The target is a YhbY family RNA-binding protein from Verrucomicrobiota. Its binding site spans helices, strands and loops, and mixes hydrophobic side chains with charged ones.

Target sequence: MNDTNSHAPESGSPPRGAWLRRLKGRAQLLEPVLKVGKAGLSPELLAALDEALAQHELVKVRFEHFKERERRKQLAAEMAARTGSHLIQQVGHVAVLFRARPADPQPPGH

Starting antibody Fv: VH: QVQLVQSGAEVKKPGASVKVSCKASGYTFTDAQIHWVRQAPGQGLEWMGYIDPLFGVTKYNEKFRGKATMTSDTSASTAYMELSSLRSDDTAVYYCARYRLGTYFSIYWGQGTTVTVSS VL: DIVMTQSPSTLSASVGDRVTITCKASQDIDEFLAWYQQKPGKAPKLLISDASTLQSGVPSRFSGSGSGTEFTLTISSLQPDDFATYFCQQLYSLPWTFGQGTKLEIK

This is the structural model for those sequences.
Amino acid sequence: MNDTNSHAPESGSPPRGAWLRRLKGRAQLLEPVLKVGKAGLSPELLAALDEALAQHELVKVRFEHFKERERRKQLAAEMAARTGSHLIQQVGHVAVLFRARPADPQPPGH
Amino acid sequence: QVQLVQSGAEVKKPGASVKVSCKASGYTFTDAQIHWVRQAPGQGLEWMGYIDPLFGVTKYNEKFRGKATMTSDTSASTAYMELSSLRSDDTAVYYCARYRLGTYFSIYWGQGTTVTVSS
Amino acid sequence: DIVMTQSPSTLSASVGDRVTITCKASQDIDEFLAWYQQKPGKAPKLLISDASTLQSGVPSRFSGSGSGTEFTLTISSLQPDDFATYFCQQLYSLPWTFGQGTKLEIK
């Protein structure tokens, strides 16, 4: 049996070190599932992001409008804050957000 | 427990199409990607692409773009892969696999669907 | 595409032997490698993820090591149930690619 949660950080802590590197590697497998359009961080986008994080833990978002890097950084940080998630990577117009969900009560073998 | 059950074996003529189903149970269907992998007779495994059922997002291996179409039906907890314009070298076992990324990485495979293409 | 090269292609061994199978990546894939066991007519079964993480329900005689470009799967004391084909898979980047397999046969 894997020692479940042995490599996960404490709840609420930003991923660091080897754990952050692992999450970044996994993020390379993702396509963006959400887009930040002209309206910015609308209630609808934030609700969709919250649900995506609850189901996938690791979510890639694309900025479709905001050309200035500093503005995109501000919006990505705001997305993380308003969903209780962590911004683990931001490259160009793509941001990756992570929020650990509670451990499943499932039997060992998962 | 996570389970993926695929549709039965298919025998097809060249030029036809086939649609393989992959019914998921034991988890929330939209919480993981469904990947498709093929194995030609006596050969290794070849990744074909995936669908993320939450938003219907797909990614294809370029080798199979235009050959394979991946879809899902969330209400039926089922993923599908359609192969078009079948040729004899499309003969293979086709697997679906559930990949869960994040804190707990896991992979669960369907039993495979044999597709045979012959004149 | 990242090429995964397994060696040996076929390995003959006896019950009780220590067996090592090697997988080499054409570029640095960090730790993002999985090992599978496949028996005839069956889907692959995941043994090891992230190069060295043993999956639940897999016997402790299986172990994995390596990072970067070179990885090994070791079976410390071969059992009759272990005769099968073994594959590695890189999960570093898409398209995901598999090694061509190592058939482990009874000597």

All structures and outcomes here are computed, and none is measured. The prefixes H: and L: mark the antibody's heavy and light chains, each numbered sequentially; unprefixed residues belong to the target. Each candidate is made from and compared with the template, the best design so far, and mutations carry forward only where stated.

The first candidate, H:D52E, comes out far ahead in the prediction and becomes the template. In CDR-H2, both aspartate and glutamate lie against H56 and hydrogen-bond to it. The extra methylene may allow better geometry, and elsewhere H:R98 no longer sits near the like-charged R101.

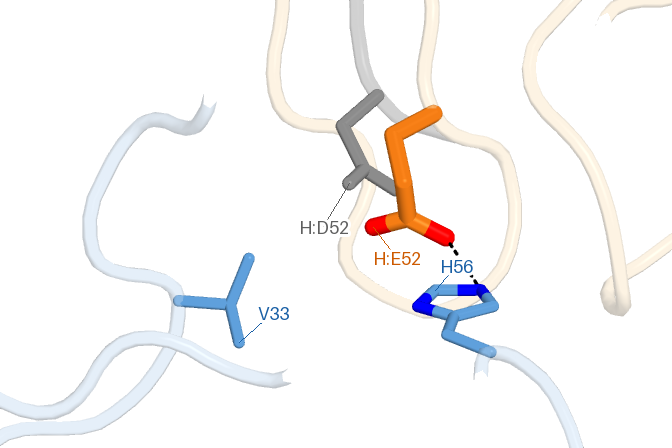
H:D52E beside V33 and H56, with the old side chain gray, the new one orange and target residues blue. In every panel, a dashed line is a polar contact in that particular model; the discussion ignores those that don't recur across predictions.

With H:G102L, the modelled interface deteriorates sharply. This CDR-H3 glycine hydrogen-bonds to R26 through its backbone, whereas the leucine variant cannot be placed reliably. The loop may need glycine's small size or its unusual backbone freedom.

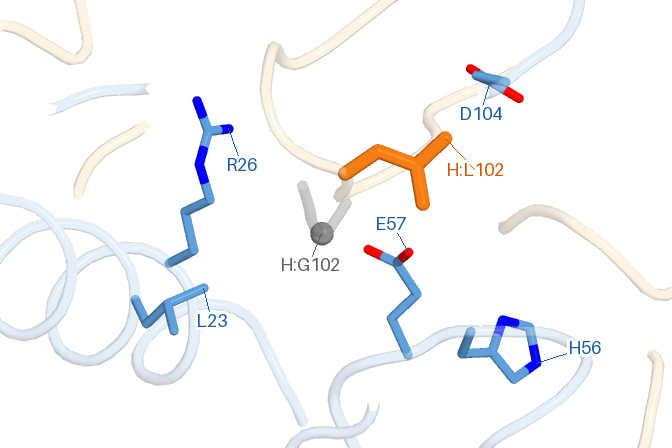
H:G102L with L23, R26, H56, E57 and D104.

The H:F55M candidate is predicted to bind more weakly. Phenylalanine in CDR-H2 rests on V33, L34 and A52; methionine keeps V33 and L34 but loses A52. A flexible chain probably covers this hydrophobic patch less well than a flat ring.

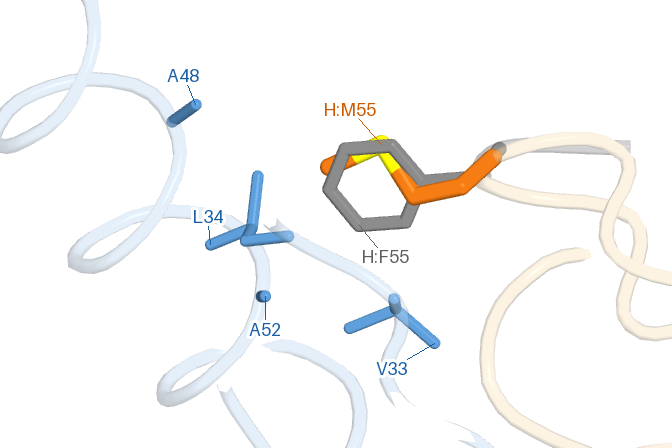
H:F55M with V33, L34, A48 and A52.

In CDR-L3, L:L91H is expected to reduce affinity greatly. Both residues only graze L29, and H:Y99 and L:Y92 even gain packing, so the target contacts do not explain the result.

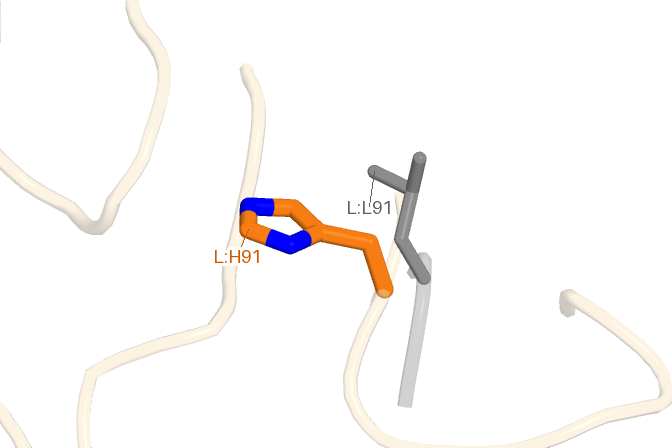
L:L91H, with no target residue close enough to show.

Combining H:Y50H with H:F55L puts the next candidate far behind in the prediction. In the template, H:Y50 lightly touches L29 and E31 while H:F55 covers its hydrophobic patch. Both side chains shrink, but the resulting complex is uncertain and neither mutation can be blamed alone.

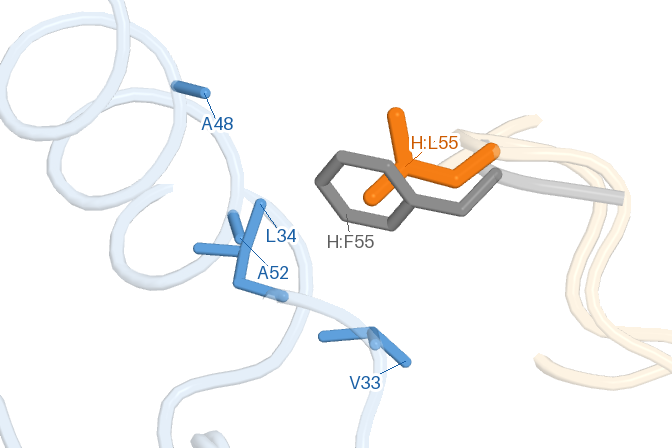
H:F55L with V33, L34, A48 and A52.

H:G102H is predicted to be very harmful. In place of glycine and its backbone bond to R26, histidine gives no dependable binding arrangement. A polar ring fares poorly just as leucine does, suggesting a problem of size or loop shape.

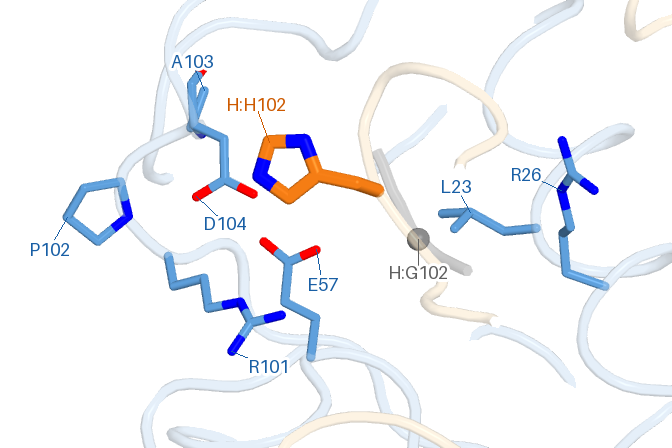
H:G102H with L23, R26, E57 and R101 through D104.

The candidate carrying H:A32Y is predicted to bind much more weakly. This CDR-H1 alanine only brushes H56, and the tyrosine's contacts cannot be assigned with confidence. A residue that makes little contact may still have no room to grow.

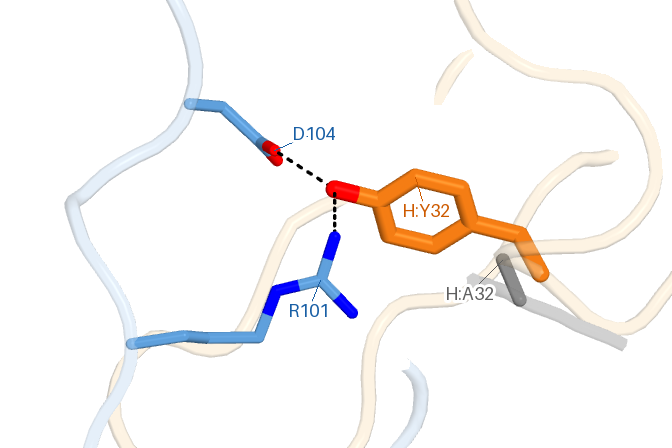
H:A32Y near target residues R101 and D104.

H:Y50R makes the modelled interface deteriorate greatly. Where tyrosine skims L29 and E31, arginine hydrogen-bonds to the L29 backbone, and L:D50 gains a salt bridge to R22. These gains do not account for the outcome; partly burying a positive charge may cost more than they return.

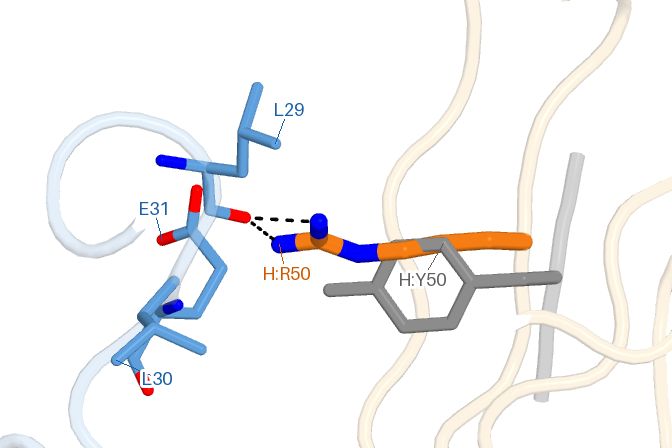
H:Y50R with L29, L30 and E31.

H:G102T comes out far behind in the prediction. Threonine hydrogen-bonds to E57 and packs against E57 and L58, while the backbone bond to R26 passes from glycine to neighboring H:L101. As with leucine and histidine, a side chain here may strain the loop, even though it finds new partners.

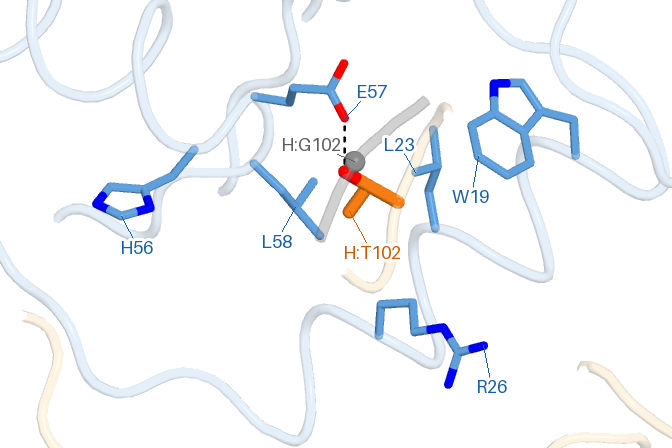
H:G102T with W19, L23, R26, H56, E57 and L58.

Together, H:D31L and H:F55H are expected to reduce affinity severely. The template's H:D31 lies against Q55 and bonds to it through the backbone, and H:F55 meets nonpolar residues. The variant has no trustworthy placement. Each mutation plausibly mismatches the polarity of its surroundings, though their effects cannot be separated.

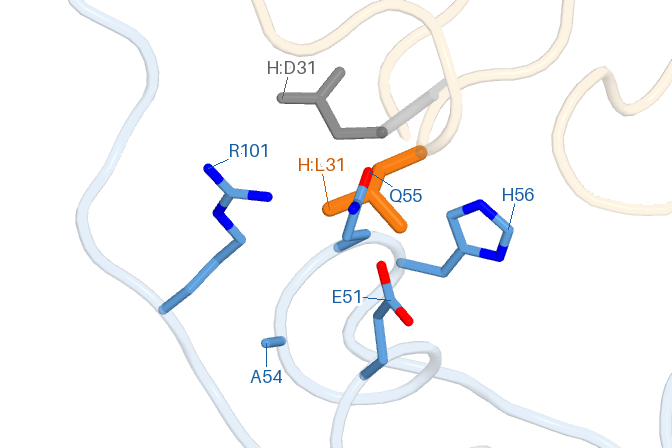
H:D31L overlaid on the template's pose, with E51, A54, Q55, H56 and R101.

H:F55W is predicted to be strongly harmful. Phenylalanine fits against V33, L34 and A52, but tryptophan leaves the binding geometry unresolved. Taken with methionine, this suggests that the patch selects for shape as well as hydrophobicity.

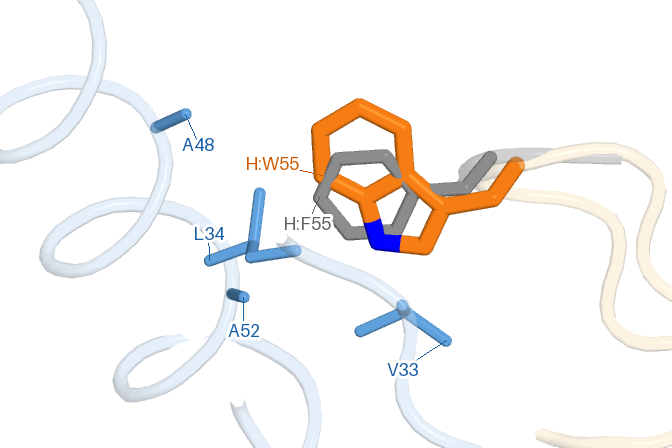
H:F55W with V33, L34, A48 and A52.

The CDR-H3 pair H:L101K and H:Y104F falls far behind in the prediction. Beforehand, the leucine sits at the edge of H56 and L58, and the tyrosine leans on A103; afterward, no contacts are reliable. Either the added charge or the missing hydroxyl could be responsible.

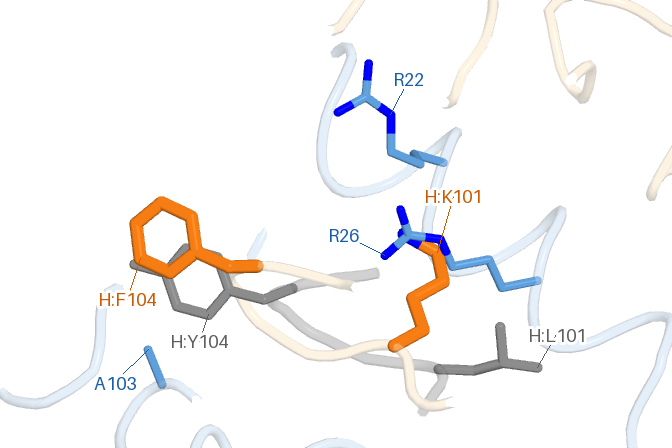
H:L101K and H:Y104F overlaid on the template's pose, with R22, R26 and A103.

With H:D31E and L:W96Y, the antibody is predicted to bind far more weakly. The original residues contact Q55 and L29, respectively, and the variant cannot be positioned confidently. Although charge and aromatic character are conserved, a longer acid or a smaller ring may spoil the fit.

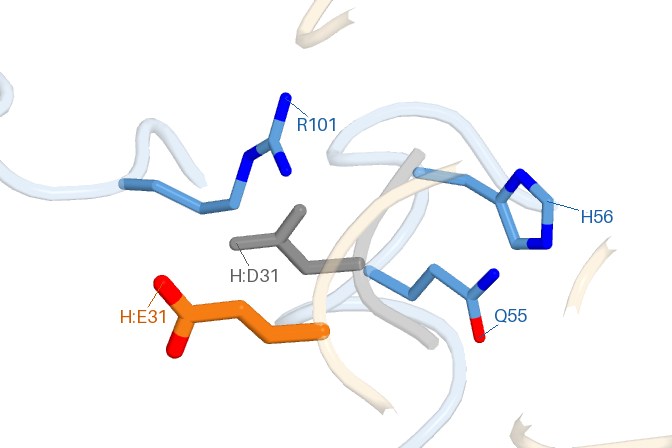
H:D31E with Q55, H56 and R101.

H:Q33Y is expected to enhance affinity and joins H:D52E in the template. Glutamine in CDR-H1 scarcely reaches L30, whereas tyrosine packs against L30 and H56, probably filling underused space. Nearby, H:D31 gains a backbone hydrogen bond to H56, H:Y50 bonds to the L29 backbone and H:E52 meets V33. H:L54 loses its packing on H56, and H:R100 its bond to the P102 backbone.

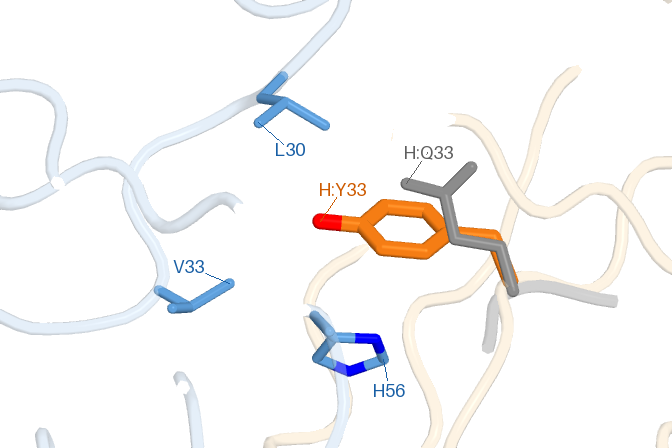
H:Q33Y with L30, V33 and H56.

H:F105S is predicted to be harmless but offers no clear gain, so the template stays. Phenylalanine makes only marginal contact with R26, while serine hydrogen-bonds to it, and some packing appears elsewhere. The new bond may do little more than replace one to water.

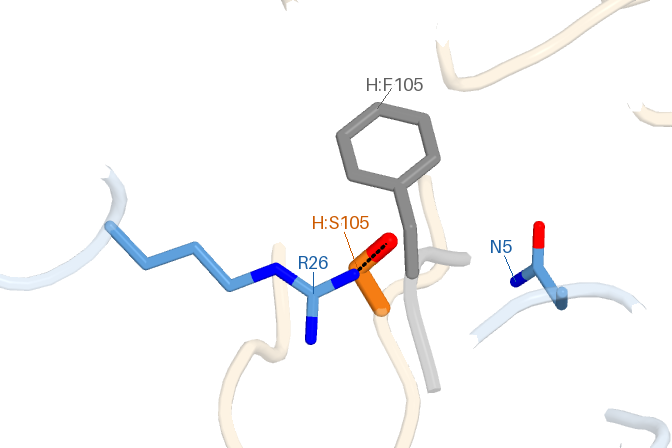
H:F105S with N5 and R26.

When H:D31S is paired with H:Y104D, the modelled interface improves, and both enter the template. Serine keeps the packing and backbone bond to Q55 but gives up the bond to H56 and the salt bridge to R101. At the other position, tyrosine's packing on target D104 gives way to a salt bridge from H:D104 to R101, despite the like charge of nearby E57. H:T103 also gains packing on E57 and F98. R101 may be better served by an acid in CDR-H3, but neither mutation is tested alone.

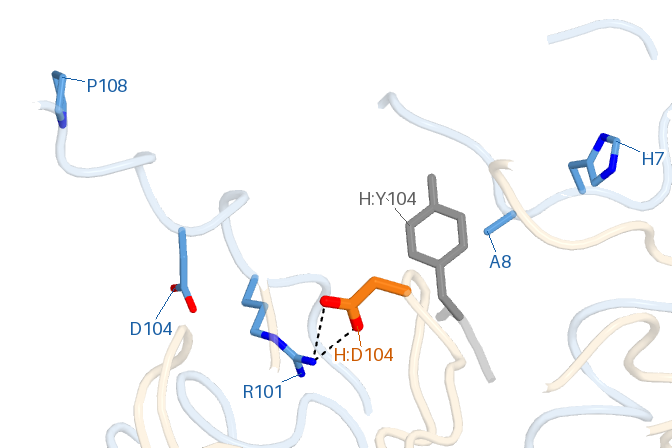
H:Y104D with target residues H7, A8, R101, D104 and P108.

H:A32S comes out about level in the prediction and is not kept. Serine, like alanine, hardly contacts H56. Set against the tyrosine result, this suggests that staying small matters more here than polarity.

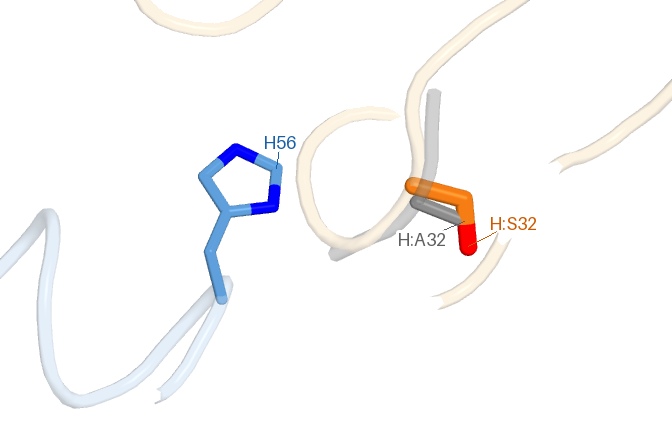
H:A32S beside H56.

The best design overall carries H:D31S, H:Q33Y, H:D52E and H:Y104D, and is predicted to bind much more tightly than the start, with a confidently modelled interface.

Final sequence: VH: QVQLVQSGAEVKKPGASVKVSCKASGYTFTSAYIHWVRQAPGQGLEWMGYIEPLFGVTKYNEKFRGKATMTSDTSASTAYMELSSLRSDDTAVYYCARYRLGTDFSIYWGQGTTVTVSS VL: DIVMTQSPSTLSASVGDRVTITCKASQDIDEFLAWYQQKPGKAPKLLISDASTLQSGVPSRFSGSGSGTEFTLTISSLQPDDFATYFCQQLYSLPWTFGQGTKLEIK

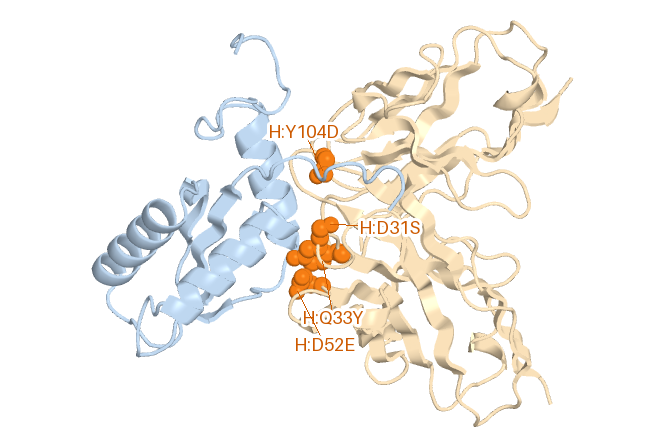
The final complex, with the target pale blue, the antibody pale orange and side chains that differ from the start as orange spheres.

Against this target, the predictions favor close packing around L30, V33 and H56. That means a tyrosine ring at H:33, the longer acid glutamate at H:52, and phenylalanine at H:55 over V33, L34 and A52. Tyrosine is preferred at H:50, beside the target backbone. In CDR-H3, they favor glycine at H:102 bonding to R26, with H:T103 engaging E57. Aspartate at H:104 facing R101 is supported in combination with serine at H:31 facing Q55.

Around this center, the modelled interface places L:L94 and L:W96 on L29 and pairs H:K59 with E31. The acids L:D30, L:E31 and L:D50 meet the basic patch of R21, R22 and R26, although none of these surrounding positions is varied alone.

The predictions disfavor a side chain at H:102, bulk at H:32, arginine at H:50, histidine at L:91, and a larger or more flexible residue at H:55. They also caution against judging a mutation by its new hydrogen bonds, which appear to matter less than how well the whole side chain fits.